Researcher: A tyrosine sits at the centre of this site, on a helix of a DUF3886 domain-containing protein from Bacilli. The binder is a 93-residue minibinder.

Target: MTEKKTTDAQKRATQAYRERNREKTRKQSAKSAARTYINKYCELEDLHELKKLIEEREKELQGE

Starting design: SSKKDEKEVKKLLKVAEKRAKTAQKMAKDIDDDDPDLDYIKILLAIVKIGIRHAKKSPDPKKALKILGVLKEMLDPLEDLIEAKKKKKKKKKS

Modelled complex:
Amino acid sequence: MTEKKTTDAQKRATQAYRERNREKTRKQSAKSAARTYINKYCELEDLHELKKLIEEREKELQGE
Amino acid sequence: SSKKDEKEVKKLLKVAEKRAKTAQKMAKDIDDDDPDLDYIKILLAIVKIGIRHAKKSPDPKKALKILGVLKEMLDPLEDLIEAKKKKKKKKKS
């Protein structure tokens, strides 16, 4: 019977899945709240500051 | 009343500022090559911008709404940063 060996491996896979899922959920929650701020509350001055930060990071990724 | 809301704004501002400052300090310990580092940095920047915005807001009810959203950002962000520190500590051990 292969089922017992599969059952133990399935338990370890389930635990690993739950840990990855918690990290994904944290990222989604923070992203959702950030979208709410940007879409509903952010003003032009705030957007200018955010654009500067994004531009600086793009330059770093381009090797500048 | 407006006075009650203004007191709550001041209270929540102090909490948010402390939480953001602590989170930023903790984020400095994350590996430079961690794929989530830029994500964490931009979210912390948004939180700091929002705190500044709530301080300037002449409407305490709007400021409370902003601070509520910032709390919704800080809660999972702090958990993510703490998880990254535990992963780094385990890797070094």

How do they fit together?

Modeller: Every structure and outcome here comes from calculation, not experiment. That tyrosine is target Y37, and with A30, A33, A34, Y41 and L50 it forms a largely nonpolar surface that binder helices 2 and 3 cover. Charged target residues surround it: E23, R26 and K27 at one end, and the acidic cluster of E43, E45, D46 and E49 at the other. Each mutation is made on the best design so far, the incumbent, and judged against it.

Researcher: What does A45N do in binder helix 2?

Modeller: Predicted binding is essentially unchanged. The alanine only grazes target L53, whereas asparagine rests against it, and binder K87 gains a salt bridge to target E23. Neither brings a net benefit, so the starting design remains the incumbent.

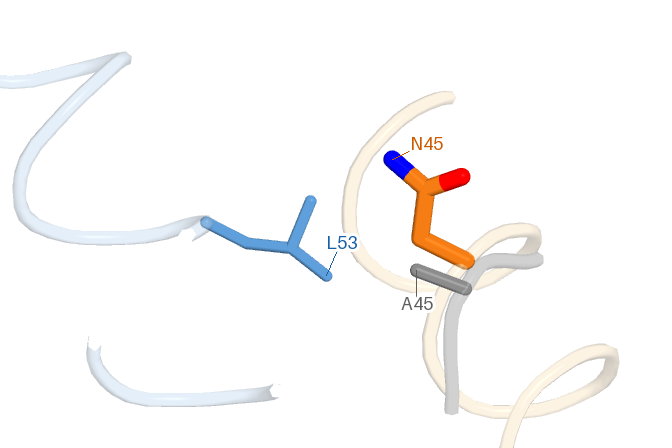
A45N beside target L53, with the old side chain in gray, the new one in orange and the target in blue. Only one of the repeated predictions is pictured each time, with dashes for its possible hydrogen bonds; the text counts only contacts that most of the models share.

Researcher: And L43H, in the same helix?

Modeller: The calculation has no clear preference, and leucine stays. Histidine lies against target A30 just as leucine does, which suggests that this contact can accept a more polar side chain.

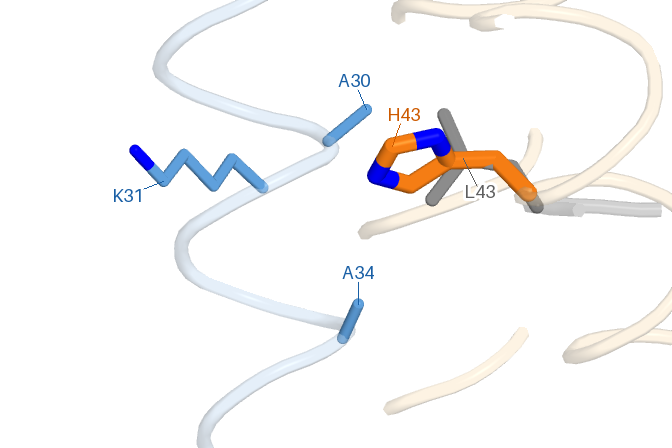
L43H with target A30, K31 and A34.

Researcher: How does Y39F fare, also in helix 2?

Modeller: Predicted binding is stronger. The tyrosine leans on target K27 and hydrogen-bonds to the backbone of K27 and K31. Phenylalanine gives up those bonds but keeps the K27 contact and adds target A30. A hydroxyl must shed water to bond at an interface, so it may not have been repaying that cost. This design becomes the incumbent.

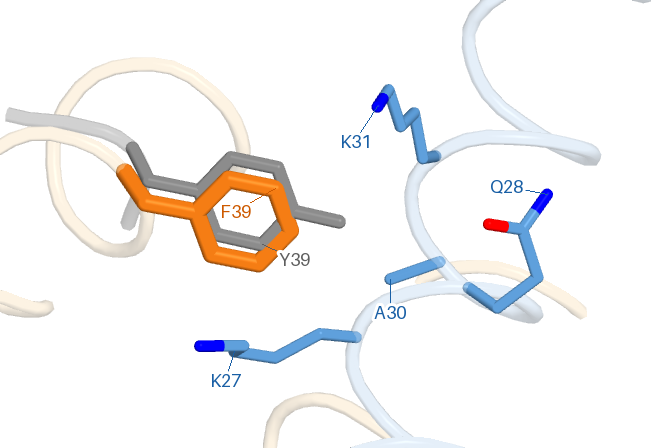
Y39F among target K27, Q28, A30 and K31.

Researcher: What about K84A, in binder helix 3?

Modeller: It is disfavored by the calculation. The lysine forms a salt bridge with target E23, which alanine cannot do. Losing that charge pair is a plausible cause, but the mutant cannot be placed reliably on the target, so its contacts are unknown. Lysine is retained.

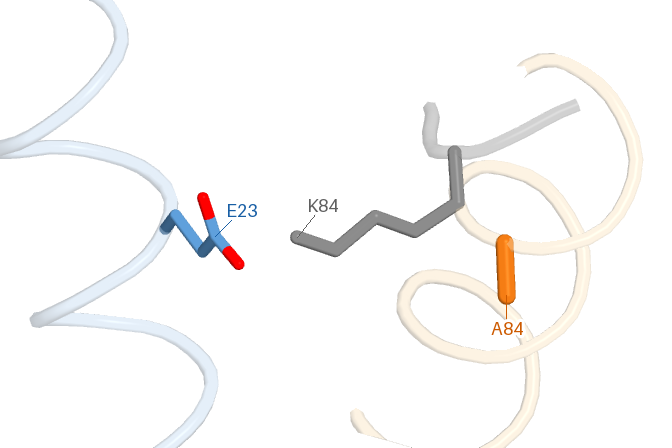
K84A next to target E23.

Researcher: What happens with P76A, earlier in that helix?

Modeller: The modelled interaction gets weaker, so proline stays. Its ring nestles against target R26, S29 and A30, while the alanine design has no dependable binding geometry. Alanine usually suits a helix better, but here the ring's shape, or a bend it imposes, may help the binder fit.

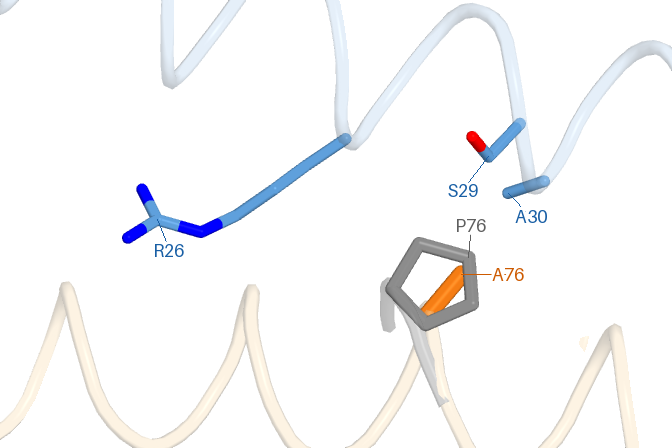
P76A with target R26, S29 and A30.

Researcher: And I66L, also in helix 3?

Modeller: Predicted binding is reduced. Both isomers touch target Y37 and Y41, but with leucine, binder V69 loses its contact with target A33. Moving the side chain's branch may disturb the fit against the tyrosines, though the contacts alone do not establish that. The incumbent keeps isoleucine.

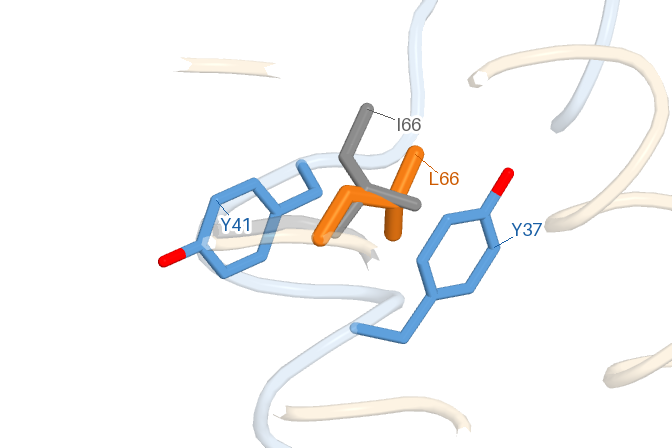
I66L against target Y37 and Y41.

Researcher: What is the result of D79P, further along helix 3?

Modeller: This mutation is expected to enhance affinity. Proline lies against target R26, as aspartate does. Elsewhere, binder F39 gains contact with target K31, and binder V69 parts from target A33. These shifts do not clearly explain the gain, although the aspartate has no salt bridge to lose. The incumbent now carries Y39F+D79P.

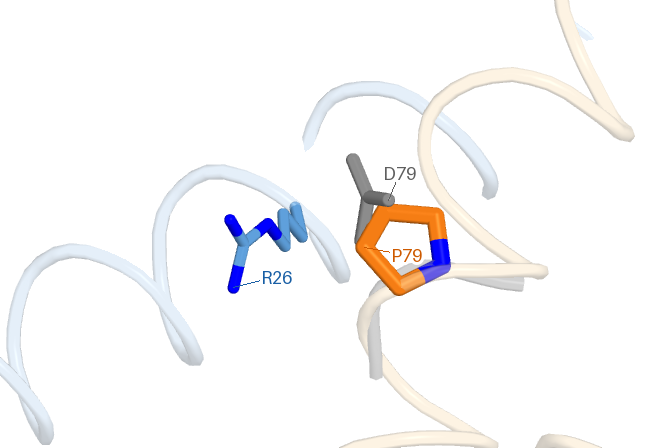
D79P beside target R26.

Researcher: Back in helix 2, what does H53R do?

Modeller: The modelled interaction gets stronger. Histidine hydrogen-bonds to target Y37 and D46 and touches E43 and D46. Arginine keeps the E43 contact and replaces those hydrogen bonds with salt bridges to target E45 and D46, while binder V69 regains target A33. A long, reliably positive side chain probably suits this acidic cluster better than a mostly neutral ring. The incumbent becomes Y39F+H53R+D79P.

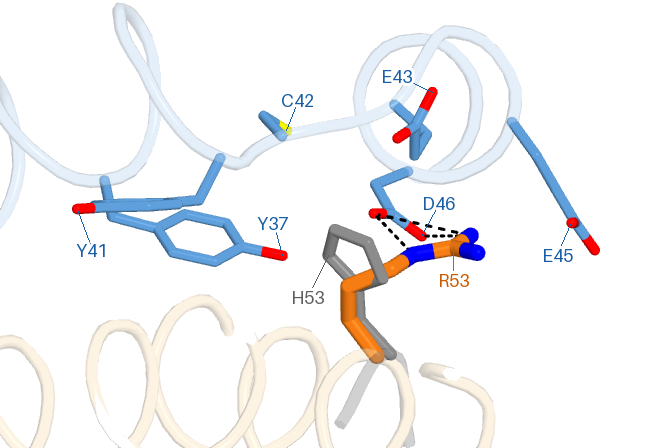
H53R among target Y37, Y41, E43, E45 and D46.

Researcher: How about L12T, in binder helix 1?

Modeller: It leaves predicted binding about where it is. Neither leucine nor threonine makes a lasting contact with the target, consistent with a position away from the interface. The mutation is not kept.

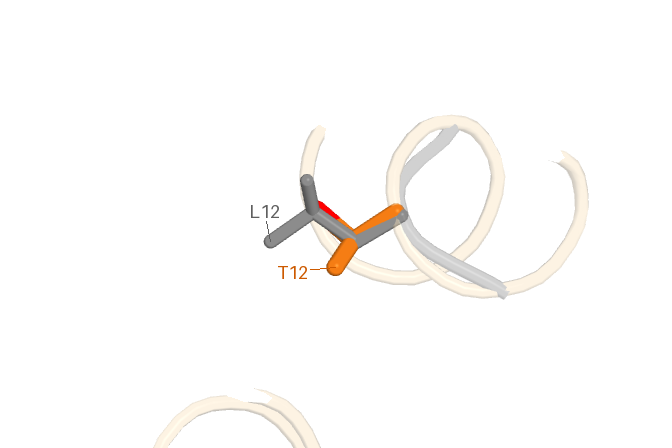
L12T, with no target residue near enough to be drawn.

Researcher: And V69T, in helix 3?

Modeller: Expected affinity is much the same. Valine touches target A33, T36, Y37 and Y41, while threonine keeps only T36 and Y37. Their similar branched shapes may preserve enough of the fit, even as some contacts drop away. Valine remains in the incumbent.

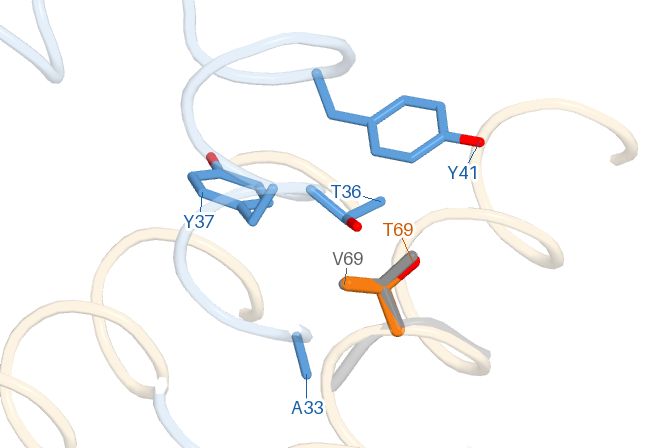
V69T with target A33, T36, Y37 and Y41.

Researcher: What comes of I49K, in helix 2?

Modeller: Predicted binding is weaker. Like isoleucine, lysine lies along target D46, E49 and L50, and it adds a salt bridge to target E49. However, binder K56 loses its bridge to target E45. The new charge pair may merely replace another, while leaving a less hydrophobic partner beside target L50. Isoleucine stays.

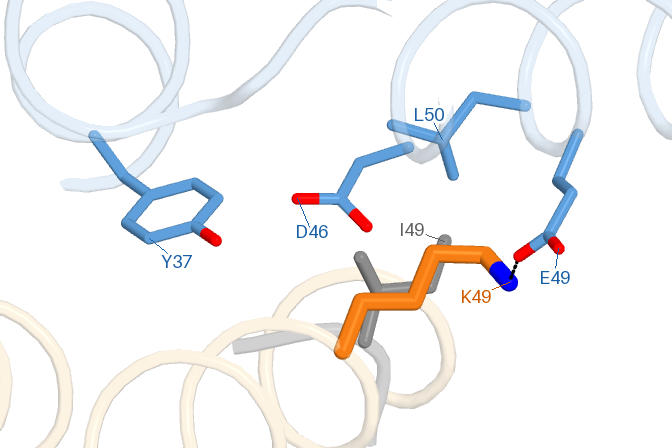
I49K near target Y37, D46, E49 and L50.

Researcher: What does K65R do in helix 3?

Modeller: The calculation rates it level with the incumbent, which stands. Lysine and arginine both rest on target Y41. Each offers a long, positive side chain to the aromatic ring, and arginine finds no additional partner.

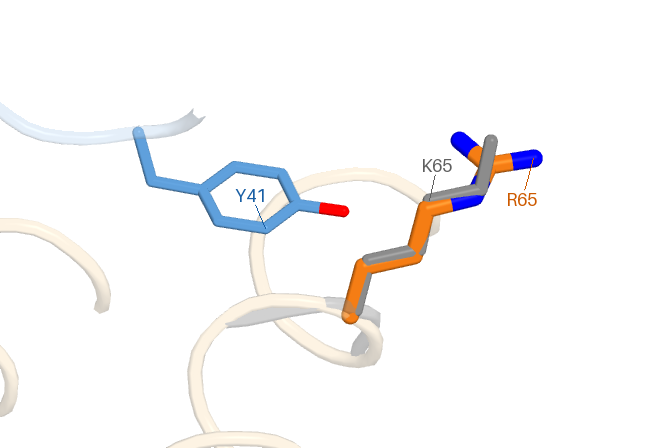
K65R beside target Y41.

Researcher: And R53Y, in helix 2?

Modeller: Predicted binding is much weaker. Arginine touches target E43 and pairs with E45 and D46, whereas neutral tyrosine cannot form salt bridges. The mutant's placement is too uncertain to describe contacts, but I infer that a bulky, uncharged ring is a poor match for this acidic patch. Arginine is kept.

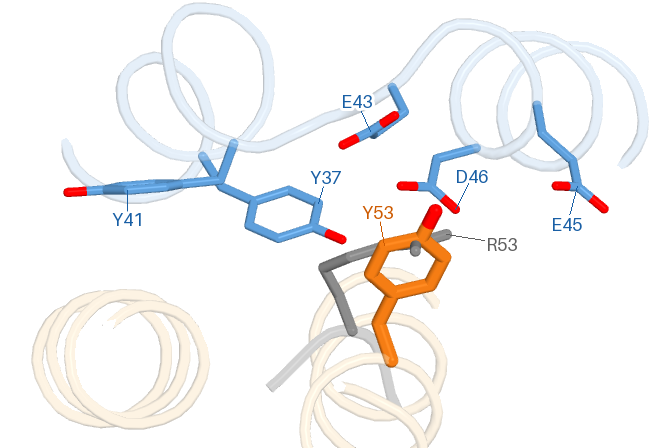
R53Y with target Y37, Y41, E43, E45 and D46.

Researcher: How does M73I fare in helix 3?

Modeller: The modelled interaction holds about steady. Isoleucine covers target A33 and A34 as methionine does, although binder V69 slips off A33. The small alanines seem to accommodate either hydrophobic shape. The incumbent retains methionine.

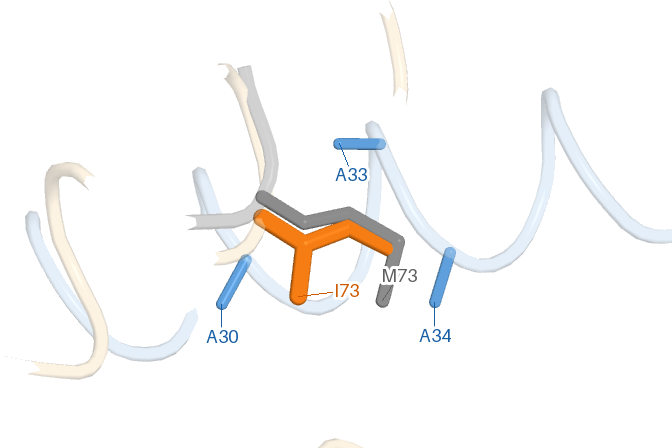
M73I against target A30, A33 and A34.

Researcher: What about D36N, in helix 2?

Modeller: Predicted binding is effectively unchanged. Aspartate forms a salt bridge with target K27 but sits near the like charge of target E23. Asparagine stays against K27 and hydrogen-bonds to both, while binder F39 picks up target A30. Losing an attraction and relieving a repulsion may roughly cancel. Aspartate stays.

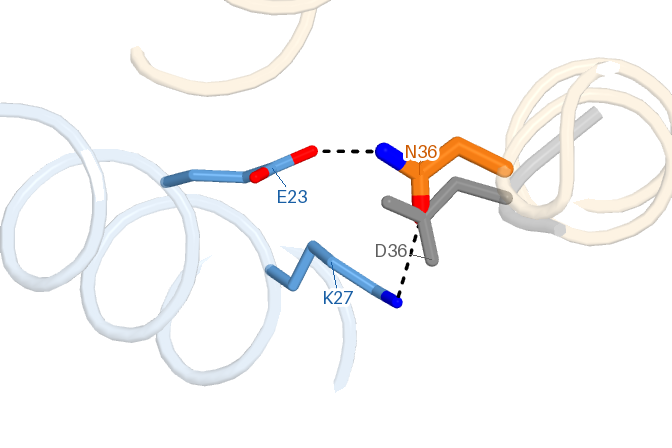
D36N with target E23 and K27.

Researcher: What happens with L43M, in the same helix?

Modeller: It is neither favored nor disfavored by the calculation, and is not carried forward. Methionine keeps leucine's contact with target A30 and extends to A34. Since histidine also comes out level, this position appears tolerant of both shape and polarity.

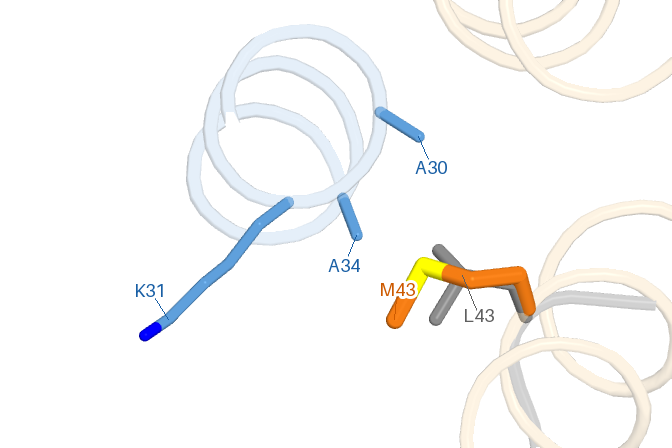
L43M near target A30, K31 and A34.

Researcher: And I46W, a turn further along?

Modeller: That mutation is expected to reduce affinity sharply. Isoleucine fits against target Y37 and L50. Tryptophan keeps both and also reaches target A34, I38 and C42, but binder I66 loses target Y37 and binder V69 loses target A33. The large ring probably wedges helix 3 away from the target, gaining its own contacts at its neighbours' expense. Isoleucine is retained.

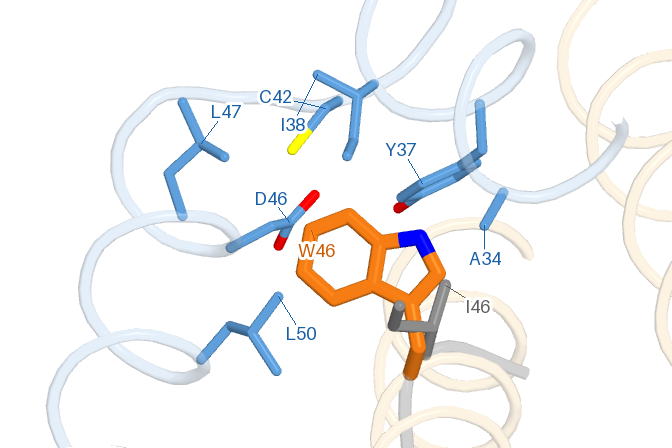
I46W among target A34, Y37, I38, C42 and L50.

Researcher: Which design is best overall?

Modeller: It is Y39F+H53R+D79P. Its predicted binding is far stronger than the starting design's, and its interface is modelled with confidence.

Final design: SSKKDEKEVKKLLKVAEKRAKTAQKMAKDIDDDDPDLDFIKILLAIVKIGIRRAKKSPDPKKALKILGVLKEMLDPLEPLIEAKKKKKKKKKS

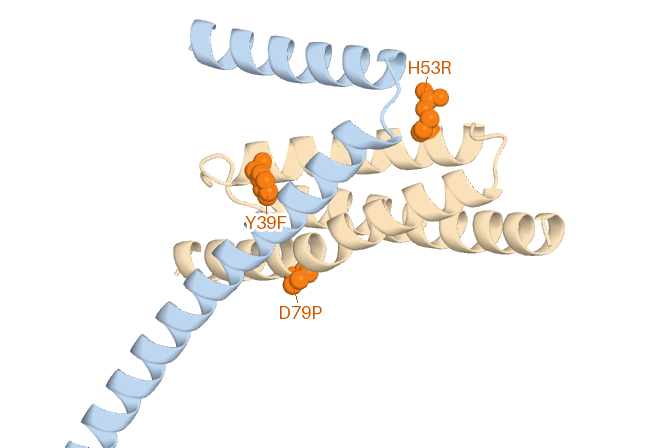
The final complex, with the target in pale blue, the binder in pale orange and the side chains of Y39F+H53R+D79P as orange spheres.

Researcher: So what does this target want from a binder?

Modeller: The predictions favor a closely fitted hydrophobic centre. Binder I46 and I66 meet target Y37, and binder I49 lies against target L50. Isoleucine is preferred to the alternative tried at each. Nearby, binder positions 43, 65, 69 and 73 accept the substitutions tried without a clear gain or loss.

Around that centre, they favor positive side chains facing the target's acids. Arginine at binder position 53 is the clearest case, with binder R52, K56 and K62 also pairing with the acidic cluster, and binder K84 reaching target E23 at the opposite end. Along the target stretch from R26 to K31, they favor nonpolar rings: phenylalanine at binder position 39 and prolines at 76 and 79, though the reason for proline at 79 is unclear.

In the binder, the calculations argue most strongly against tryptophan at 46 and tyrosine at 53, and also against lysine at 49, leucine at 66 and alanine at 76 or 84. They favor preserving the fit of both helices over adding contacts that displace existing ones.